# Reading the interface of a minibinder against an SCP2 domain

The starting design was a 72-residue, three-helix minibinder set against a largely helical patch of a bacterial SCP2 domain-containing protein.

Target sequence: MARSVQQILEDVKGRGFDARLQHIKASYRFDIEGAGAYRIEVDHGRLTVREDAGPAECVIACSAQELVRIVEGAQNMLTAFMQGRVRIEGDLALAKLFHGLHARPQEGARA

Starting binder sequence: QSVEEIVERAARAFFLLVRQLELSPEEMAELFFEFFRQFREEARAEGYSEEEIIEIIIRAYRYFFYYWRRAQ

Backbone model:
Amino acid sequence: MARSVQQILEDVKGRGFDARLQHIKASYRFDIEGAGAYRIEVDHGRLTVREDAGPAECVIACSAQELVRIVEGAQNMLTAFMQGRVRIEGDLALAKLFHGLHARPQEGARA
Amino acid sequence: QSVEEIVERAARAFFLLVRQLELSPEEMAELFFEFFRQFREEARAEGYSEEEIIEIIIRAYRYFFYYWRRAQ
């Protein structure tokens, strides 16, 4: 089922903790066209989400549609960066980490 | 944006990712083929002929190879 941007943000907020991220302290900002700026912080597995346009270690800017496609595994984030559909500023390793947490390699990933 | 400008930008972005993330050969191959798979699909959807797509991809390989050599 495709989720809206708002549903994705609420799912992250409601999750609150992700064991895969226990050793991570990181800040993301998502500048989502038509929806605003959202800050996601990871603090040793704890996840928080709030609307905030302040600085972050990894800033990802894209359309709402592109974000949904990435989170649902229909679009590789790094490929979208190459295409110019996503702008990434700051720590690219954090962008790669985000992709690995949400992506499902599909038959589209075989070439 | 011309097709050449799009492909050149993609090649530069690709090698930025390769160097900064120290991608493995498998990761490089996955990213490379995923980009061109999507490129072909989108070009078909926009009405490009298979011949036009093949010509564009051949030219695109030159940009990727050029930047790959400079990254070595």

The target's Met82 lay at the centre, surrounded by binder residues Ala10, Ala13, Phe14 and Leu17 from helix 1, Leu31 and Phe35 from helix 2, and Phe64 from helix 3. The end of helix 1 and the following loop covered target Leu92, Ala93 and Lys96. Binder Glu27 and Glu42 formed salt bridges with target Lys96 and Arg85, respectively, while binder Gln38 hydrogen-bonded to target Gln75 and Gln83.

All structures and binding outcomes here are predictions, with no experimental measurements behind them.

## 1. Q20L/F35S/R37S/E42D

In predicted binding, the Q20L/F35S/R37S/E42D variant fell far short of the starting design, which remained the running best. Binder Phe35 had rested against target Met82 and Gln83, Gln20 had met target Leu92, and Arg37 had no stable partner. The variant could not be placed reliably. Losing the aromatic ring, or shortening the acid that reached target Arg85, may have been responsible.

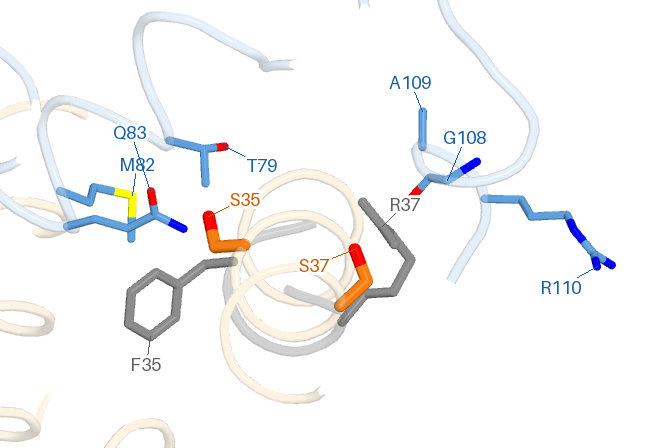
F35S and R37S are overlaid on the earlier pose near target Thr79, Met82 and Gln83, with old side chains gray, new ones orange and target residues blue. Each close-up shows one of several predicted models, with close polar atoms joined by dashes; the text counts only contacts that most of the models share.

## 2. L17W/E34D

For the L17W/E34D variant, computed affinity dropped steeply relative to the running best. Binder Leu17 had fitted among target Leu78, Phe81 and Met82, while Glu34 had leaned on target Thr79. No dependable complex emerged. Tryptophan may have been the wrong shape for the leucine's space, although the shorter acid could also have contributed.

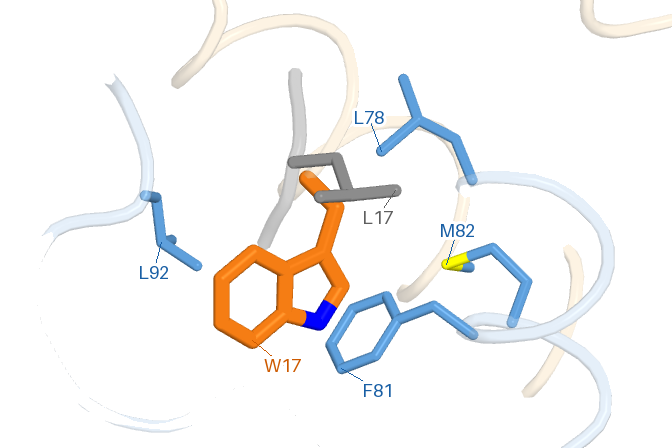
L17W is shown with target Leu78, Phe81, Met82 and Leu92.

## 3. F33L/E34N/E42Y/F64W

With F33L/E34N/E42Y/F64W in place, the running best was predicted to be outperformed, and these mutations were carried forward. On binder helix 3, Trp64 kept the contact with target Met82, perhaps offering it a broader aromatic face. On helix 2, Asn34 still met target Thr79, position 33 remained without a regular partner, and Tyr42 gave up the salt bridge to target Arg85. That bridge was evidently dispensable in this combination, but no single mutation could be credited.

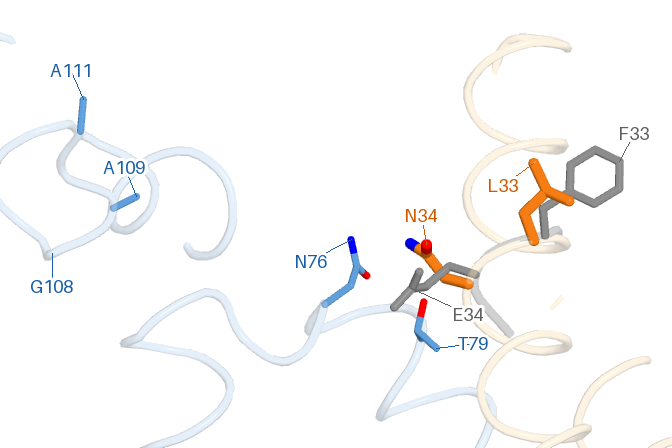
E34N and F33L are shown with target Asn76, Thr79, Gly108 and Ala109.

## 4. A10S/L17Y/L21V/L31F

Adding A10S/L17Y/L21V/L31F was expected to make binding much weaker than that of the running best. Binder Leu17 and Leu31 had both touched target Leu78 and Met82, loop residue Leu21 had covered target Leu92, Ala93 and Lys96, and Ala10 had only grazed Met82. The variant's placement was uncertain. Enlarging two leucines while shortening another plausibly spoiled the hydrophobic fit.

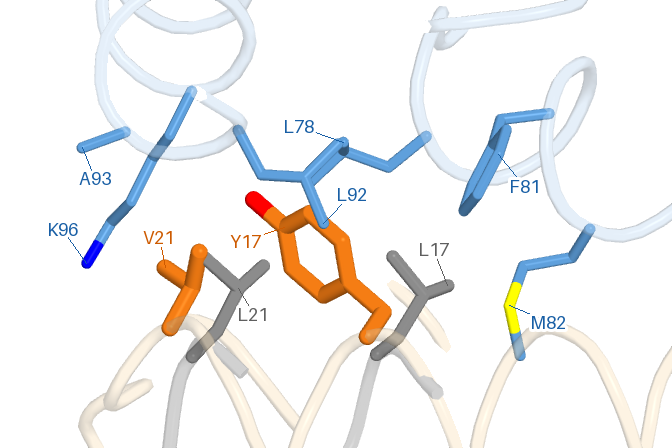
L17Y and L21V are shown with target Leu78, Phe81, Met82, Leu92 and Lys96.

## 5. F14H/Q20K/Q38V

Carrying F14H/Q20K/Q38V, the design was modelled as a far weaker binder than the running best, with no trustworthy bound arrangement. Valine could not reproduce the hydrogen bonds from binder Gln38 to target Gln75 and Gln83. On helix 1, histidine made a neighbour of target Met82 more polar, and lysine put a charge where Gln20 had met target Leu92. Any of these could have mattered.

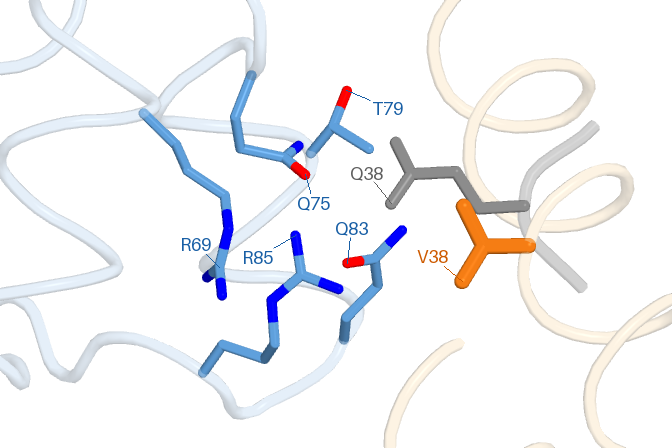
Q38V is shown with target Gln75, Thr79, Gln83 and Arg85.

## 6. L17Y/L31Y

Following L17Y/L31Y, predicted binding was greatly reduced from the running best. The two binder leucines had approached target Leu78 and Met82 from different helices. The new contacts could not be established, but bulky rings bearing hydroxyl groups probably suited this nonpolar patch poorly.

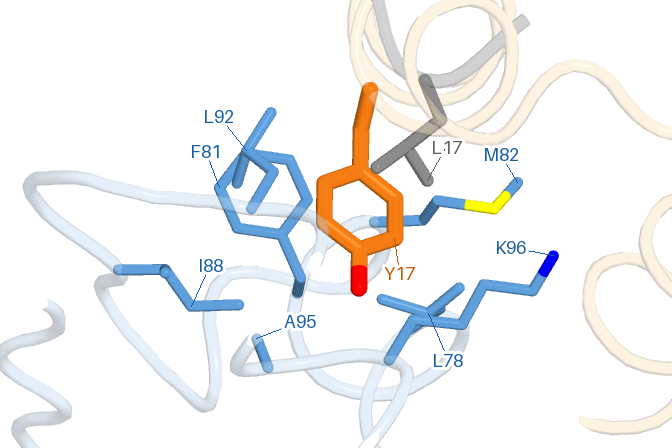
L17Y is overlaid on the earlier pose beside target Leu78, Phe81, Met82 and Leu92.

## 7. A10G/L21F/E27D

The A10G/L21F/E27D variant's computed binding lagged far behind the running best, and its position on the target was unresolved. Aspartate kept the charge of binder Glu27 but may have lacked the reach for target Lys96. Phenylalanine might also have fitted poorly where Leu21 had met target Leu92 and Ala93, and glycine could have loosened helix 1.

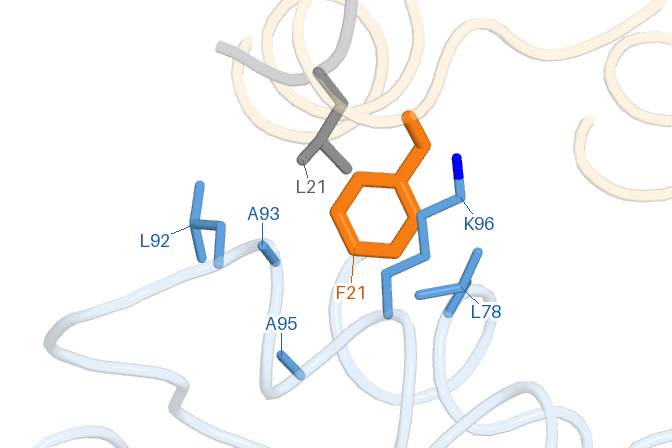
L21F is shown with target Leu78, Leu92, Ala93 and Lys96.

## 8. F35A/Q38N/A45R/W64A

For F35A/Q38N/A45R/W64A, predicted affinity fell sharply relative to the running best. Binder Ala35 only brushed target Thr79, Met82 and Gln83, and Ala64 lost hold of Met82. Asn38 kept a hydrogen bond to target Gln83 but not to Gln75, while Arg45 found no lasting partner. Binder Leu23 and Leu31 gained packing against target Lys96 and Thr79, respectively, apparently too little to offset the missing rings and hydrogen bond.

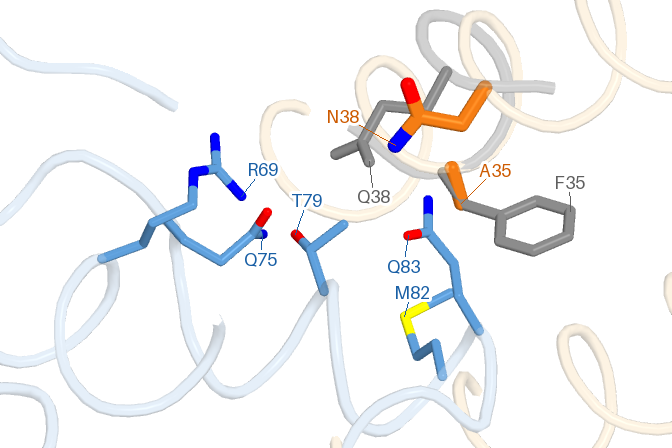
Q38N and F35A are shown with target Gln75, Thr79, Met82 and Gln83.

## 9. R9Q/E22K/L23F

Once R9Q/E22K/L23F was introduced, the running best was surpassed in modelled binding, and this variant took its place. In the binder loop, Leu23 had only skimmed target Lys96, whereas Phe23 lay against both Lys96 and Leu78. Lys22 gained a hydrogen bond to target Lys96 through its backbone, and Gln9 lightly touched target Met82.

Elsewhere, binder Asn34 gained contact with target Asn76 and Phe35 with target Thr79, while Leu16 lost target Phe81. A better seated loop was a plausible explanation, although the mutations were not tested separately.

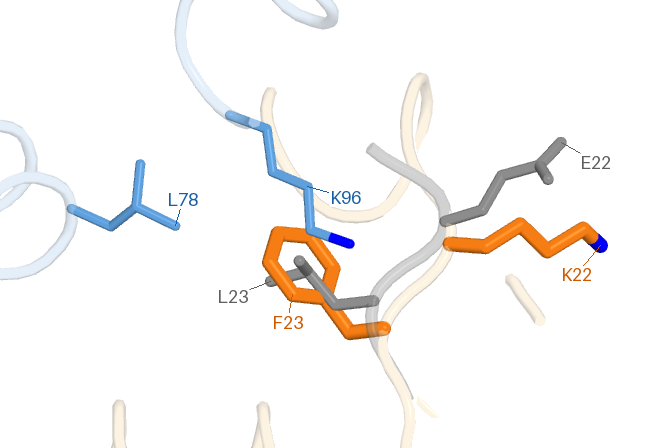
L23F and E22K are shown with target Leu78 and Lys96, with the old binder overlaid on the new pose.

## 10. Q20E/L21K/E27K/Q38V

Adding Q20E/L21K/E27K/Q38V to the running best was predicted to weaken binding severely, and no credible pose resulted. Binder Leu21 and Glu27 had both engaged target Lys96, so lysines there probably replaced packing and attraction with repulsion. Glu20 also brought charge to a contact with target Leu92, and Val38 removed a hydrogen-bonding amide.

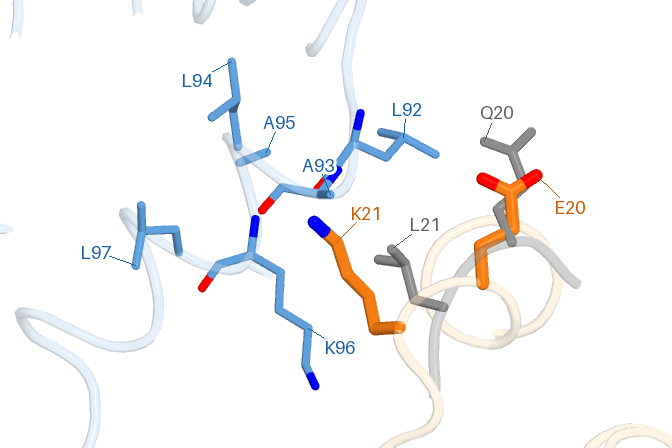
L21K and Q20E are overlaid on the earlier pose near target Leu92, Ala93 and Lys96.

## 11. F14N/L16H/E27A/L31F

Carrying F14N/L16H/E27A/L31F, the binder was expected to be much weaker than the running best. Its Phe14 and Leu16 had covered target Met82 and Leu92, respectively, and both became more polar. Alanine removed the charge paired with target Lys96, while phenylalanine added bulk where Leu31 had met target Leu78, Thr79 and Met82. Without a reliable structure, each remained only a possible cause.

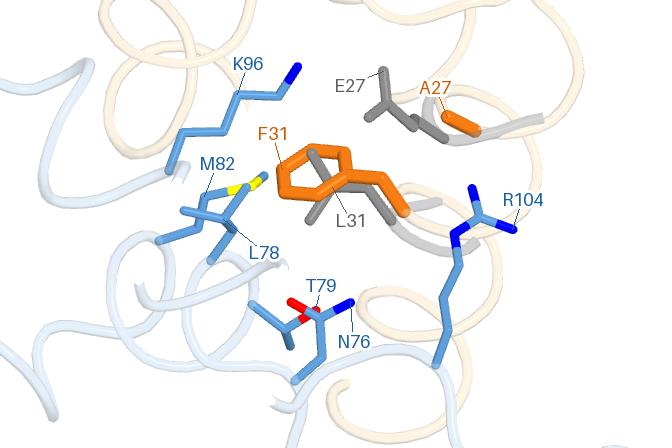
L31F and E27A are overlaid on the earlier pose near target Leu78, Thr79, Met82 and Lys96.

## 12. F14Q/Q20S/E30N/Q38N

Following F14Q/Q20S/E30N/Q38N, computed binding was far below the running best, and the binding geometry was unclear. Binder Glu30 had made only glancing contact with target Asn76 and Ala103. Likelier causes were the loss of the Phe14 ring beside target Met82 and the shortening of glutamines that had reached target Leu92, Gln75 and Gln83.

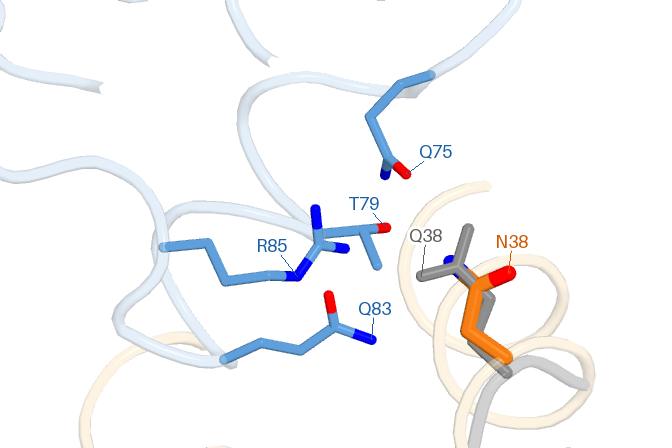
Q38N is overlaid on the earlier pose with target Gln75, Thr79, Gln83 and Arg85.

## 13. L17F/E27A/L31F

The L17F/E27A/L31F variant underperformed the running best by a wide margin in predicted binding, and it gave no convincing complex. Binder Leu17 and Leu31 had flanked target Leu78. Phenylalanines preserved their hydrophobicity but not their shape, which may have hurt, as may the loss of the salt bridge to target Lys96.

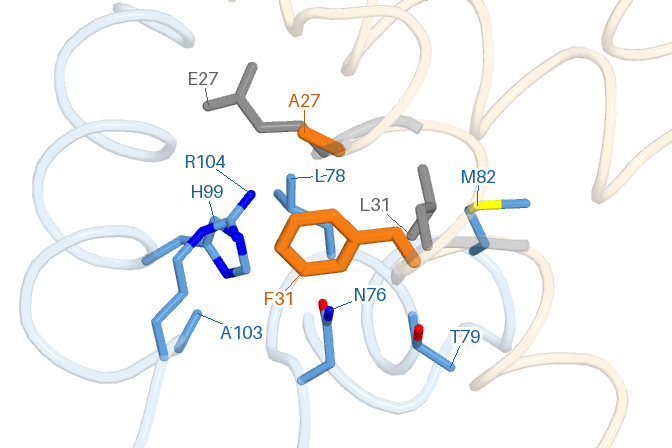
L31F and E27A are overlaid on the earlier pose near target Asn76, Leu78, Thr79 and Met82.

## 14. L17M/K22R/E27N

For L17M/K22R/E27N, modelled affinity sank far below the running best, leaving the pose in doubt. Arginine retained the backbone through which binder Lys22 had bonded to target Lys96, but neutral Asn27 could not form a salt bridge. That loss, or a more flexible side chain where Leu17 had met target Leu78 and Phe81, may explain the result.

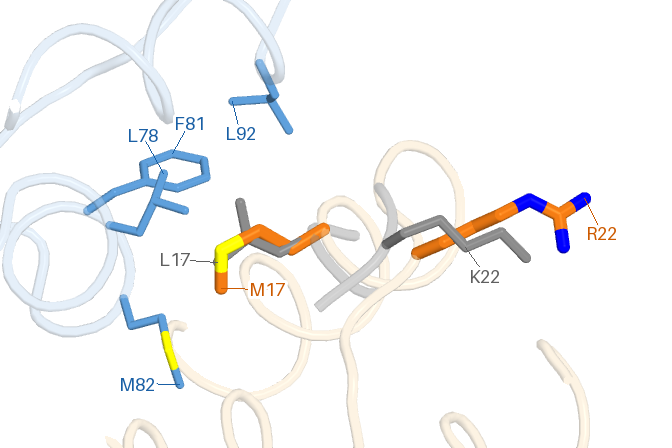
L17M and K22R are shown with target Leu78, Phe81, Met82 and Leu92.

## 15. E4Y/I54R

With E4Y/I54R added, the running best was predicted to be overtaken, and both mutations were kept. Neither binder position 4 on helix 1 nor position 54 on helix 3 touched the target consistently, before or after. The contacts did not explain the gain.

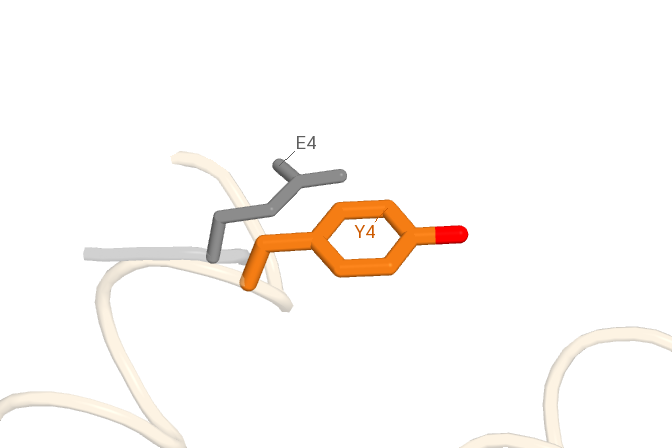
E4Y is shown with no target residue close enough to be drawn.

## 16. L21W/E30Y/L31M

Adding L21W/E30Y/L31M was expected to leave binding far weaker than that of the running best, and the variant had no well-defined placement. Binder Glu30 had only grazed target Asn76, Ala103 and Arg104. The damage more plausibly came from reshaping Leu21, against target Leu92, Ala93 and Lys96, or Leu31, against target Leu78 and Met82.

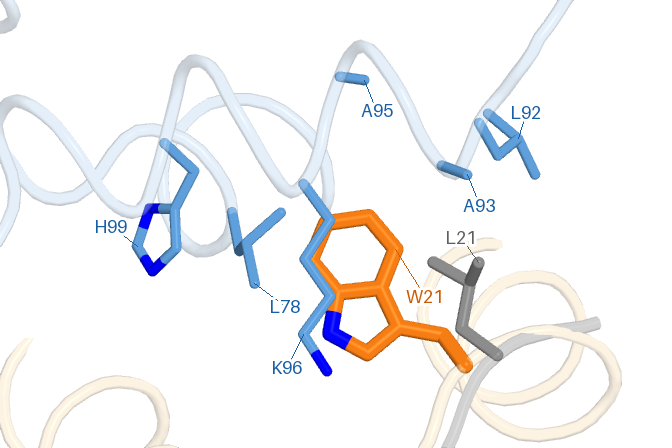
L21W is shown with target Leu92, Ala93, Lys96 and His99.

## The resulting design and what the target wants

The overall best was variant 15, which combined F33L/E34N/E42Y/F64W, R9Q/E22K/L23F and E4Y/I54R. It was predicted to bind far better than the start, with a confidently modelled interface.

Final binder sequence: QSVYEIVEQAARAFFLLVRQLKFSPEEMAELFLNFFRQFREYARAEGYSEEEIREIIIRAYRYWFYYWRRAQ

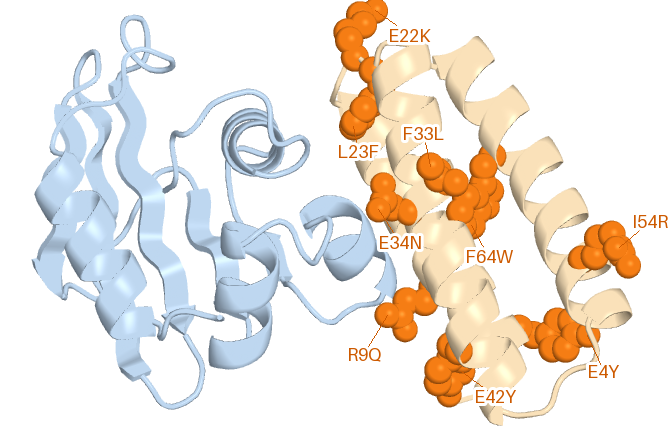
The whole final complex is shown with the target pale blue, the binder pale orange and side chains that differ from the start as orange spheres.

The predictions favored a nonpolar enclosure for target Met82, built from small Ala10 and Ala13, aromatic Phe14, Phe35 and Trp64, and Leu31 of the binder. Beside it, binder Leu17 covered target Leu78 and Phe81, while Leu16, Gln20 and Leu21 covered target Leu92.

Target Lys96 was best served by packing from binder Leu21 and Phe23, a backbone hydrogen bond from Lys22 and a salt bridge from Glu27. Amides suited the polar edge, with binder Gln38 reaching target Gln75 and Gln83, and Asn34 resting on target Asn76. A salt bridge to target Arg85 was not required.

The predictions disfavored variants that replaced binder Leu17, Leu21 or Leu31, even with other hydrophobic residues, put small or polar side chains at 14 or 35, or altered Ala10, Gln20, Glu27 or Gln38. Because mutations always came in groups, these are patterns rather than verdicts on single residues. The favored designs kept that core intact and changed the residues around it.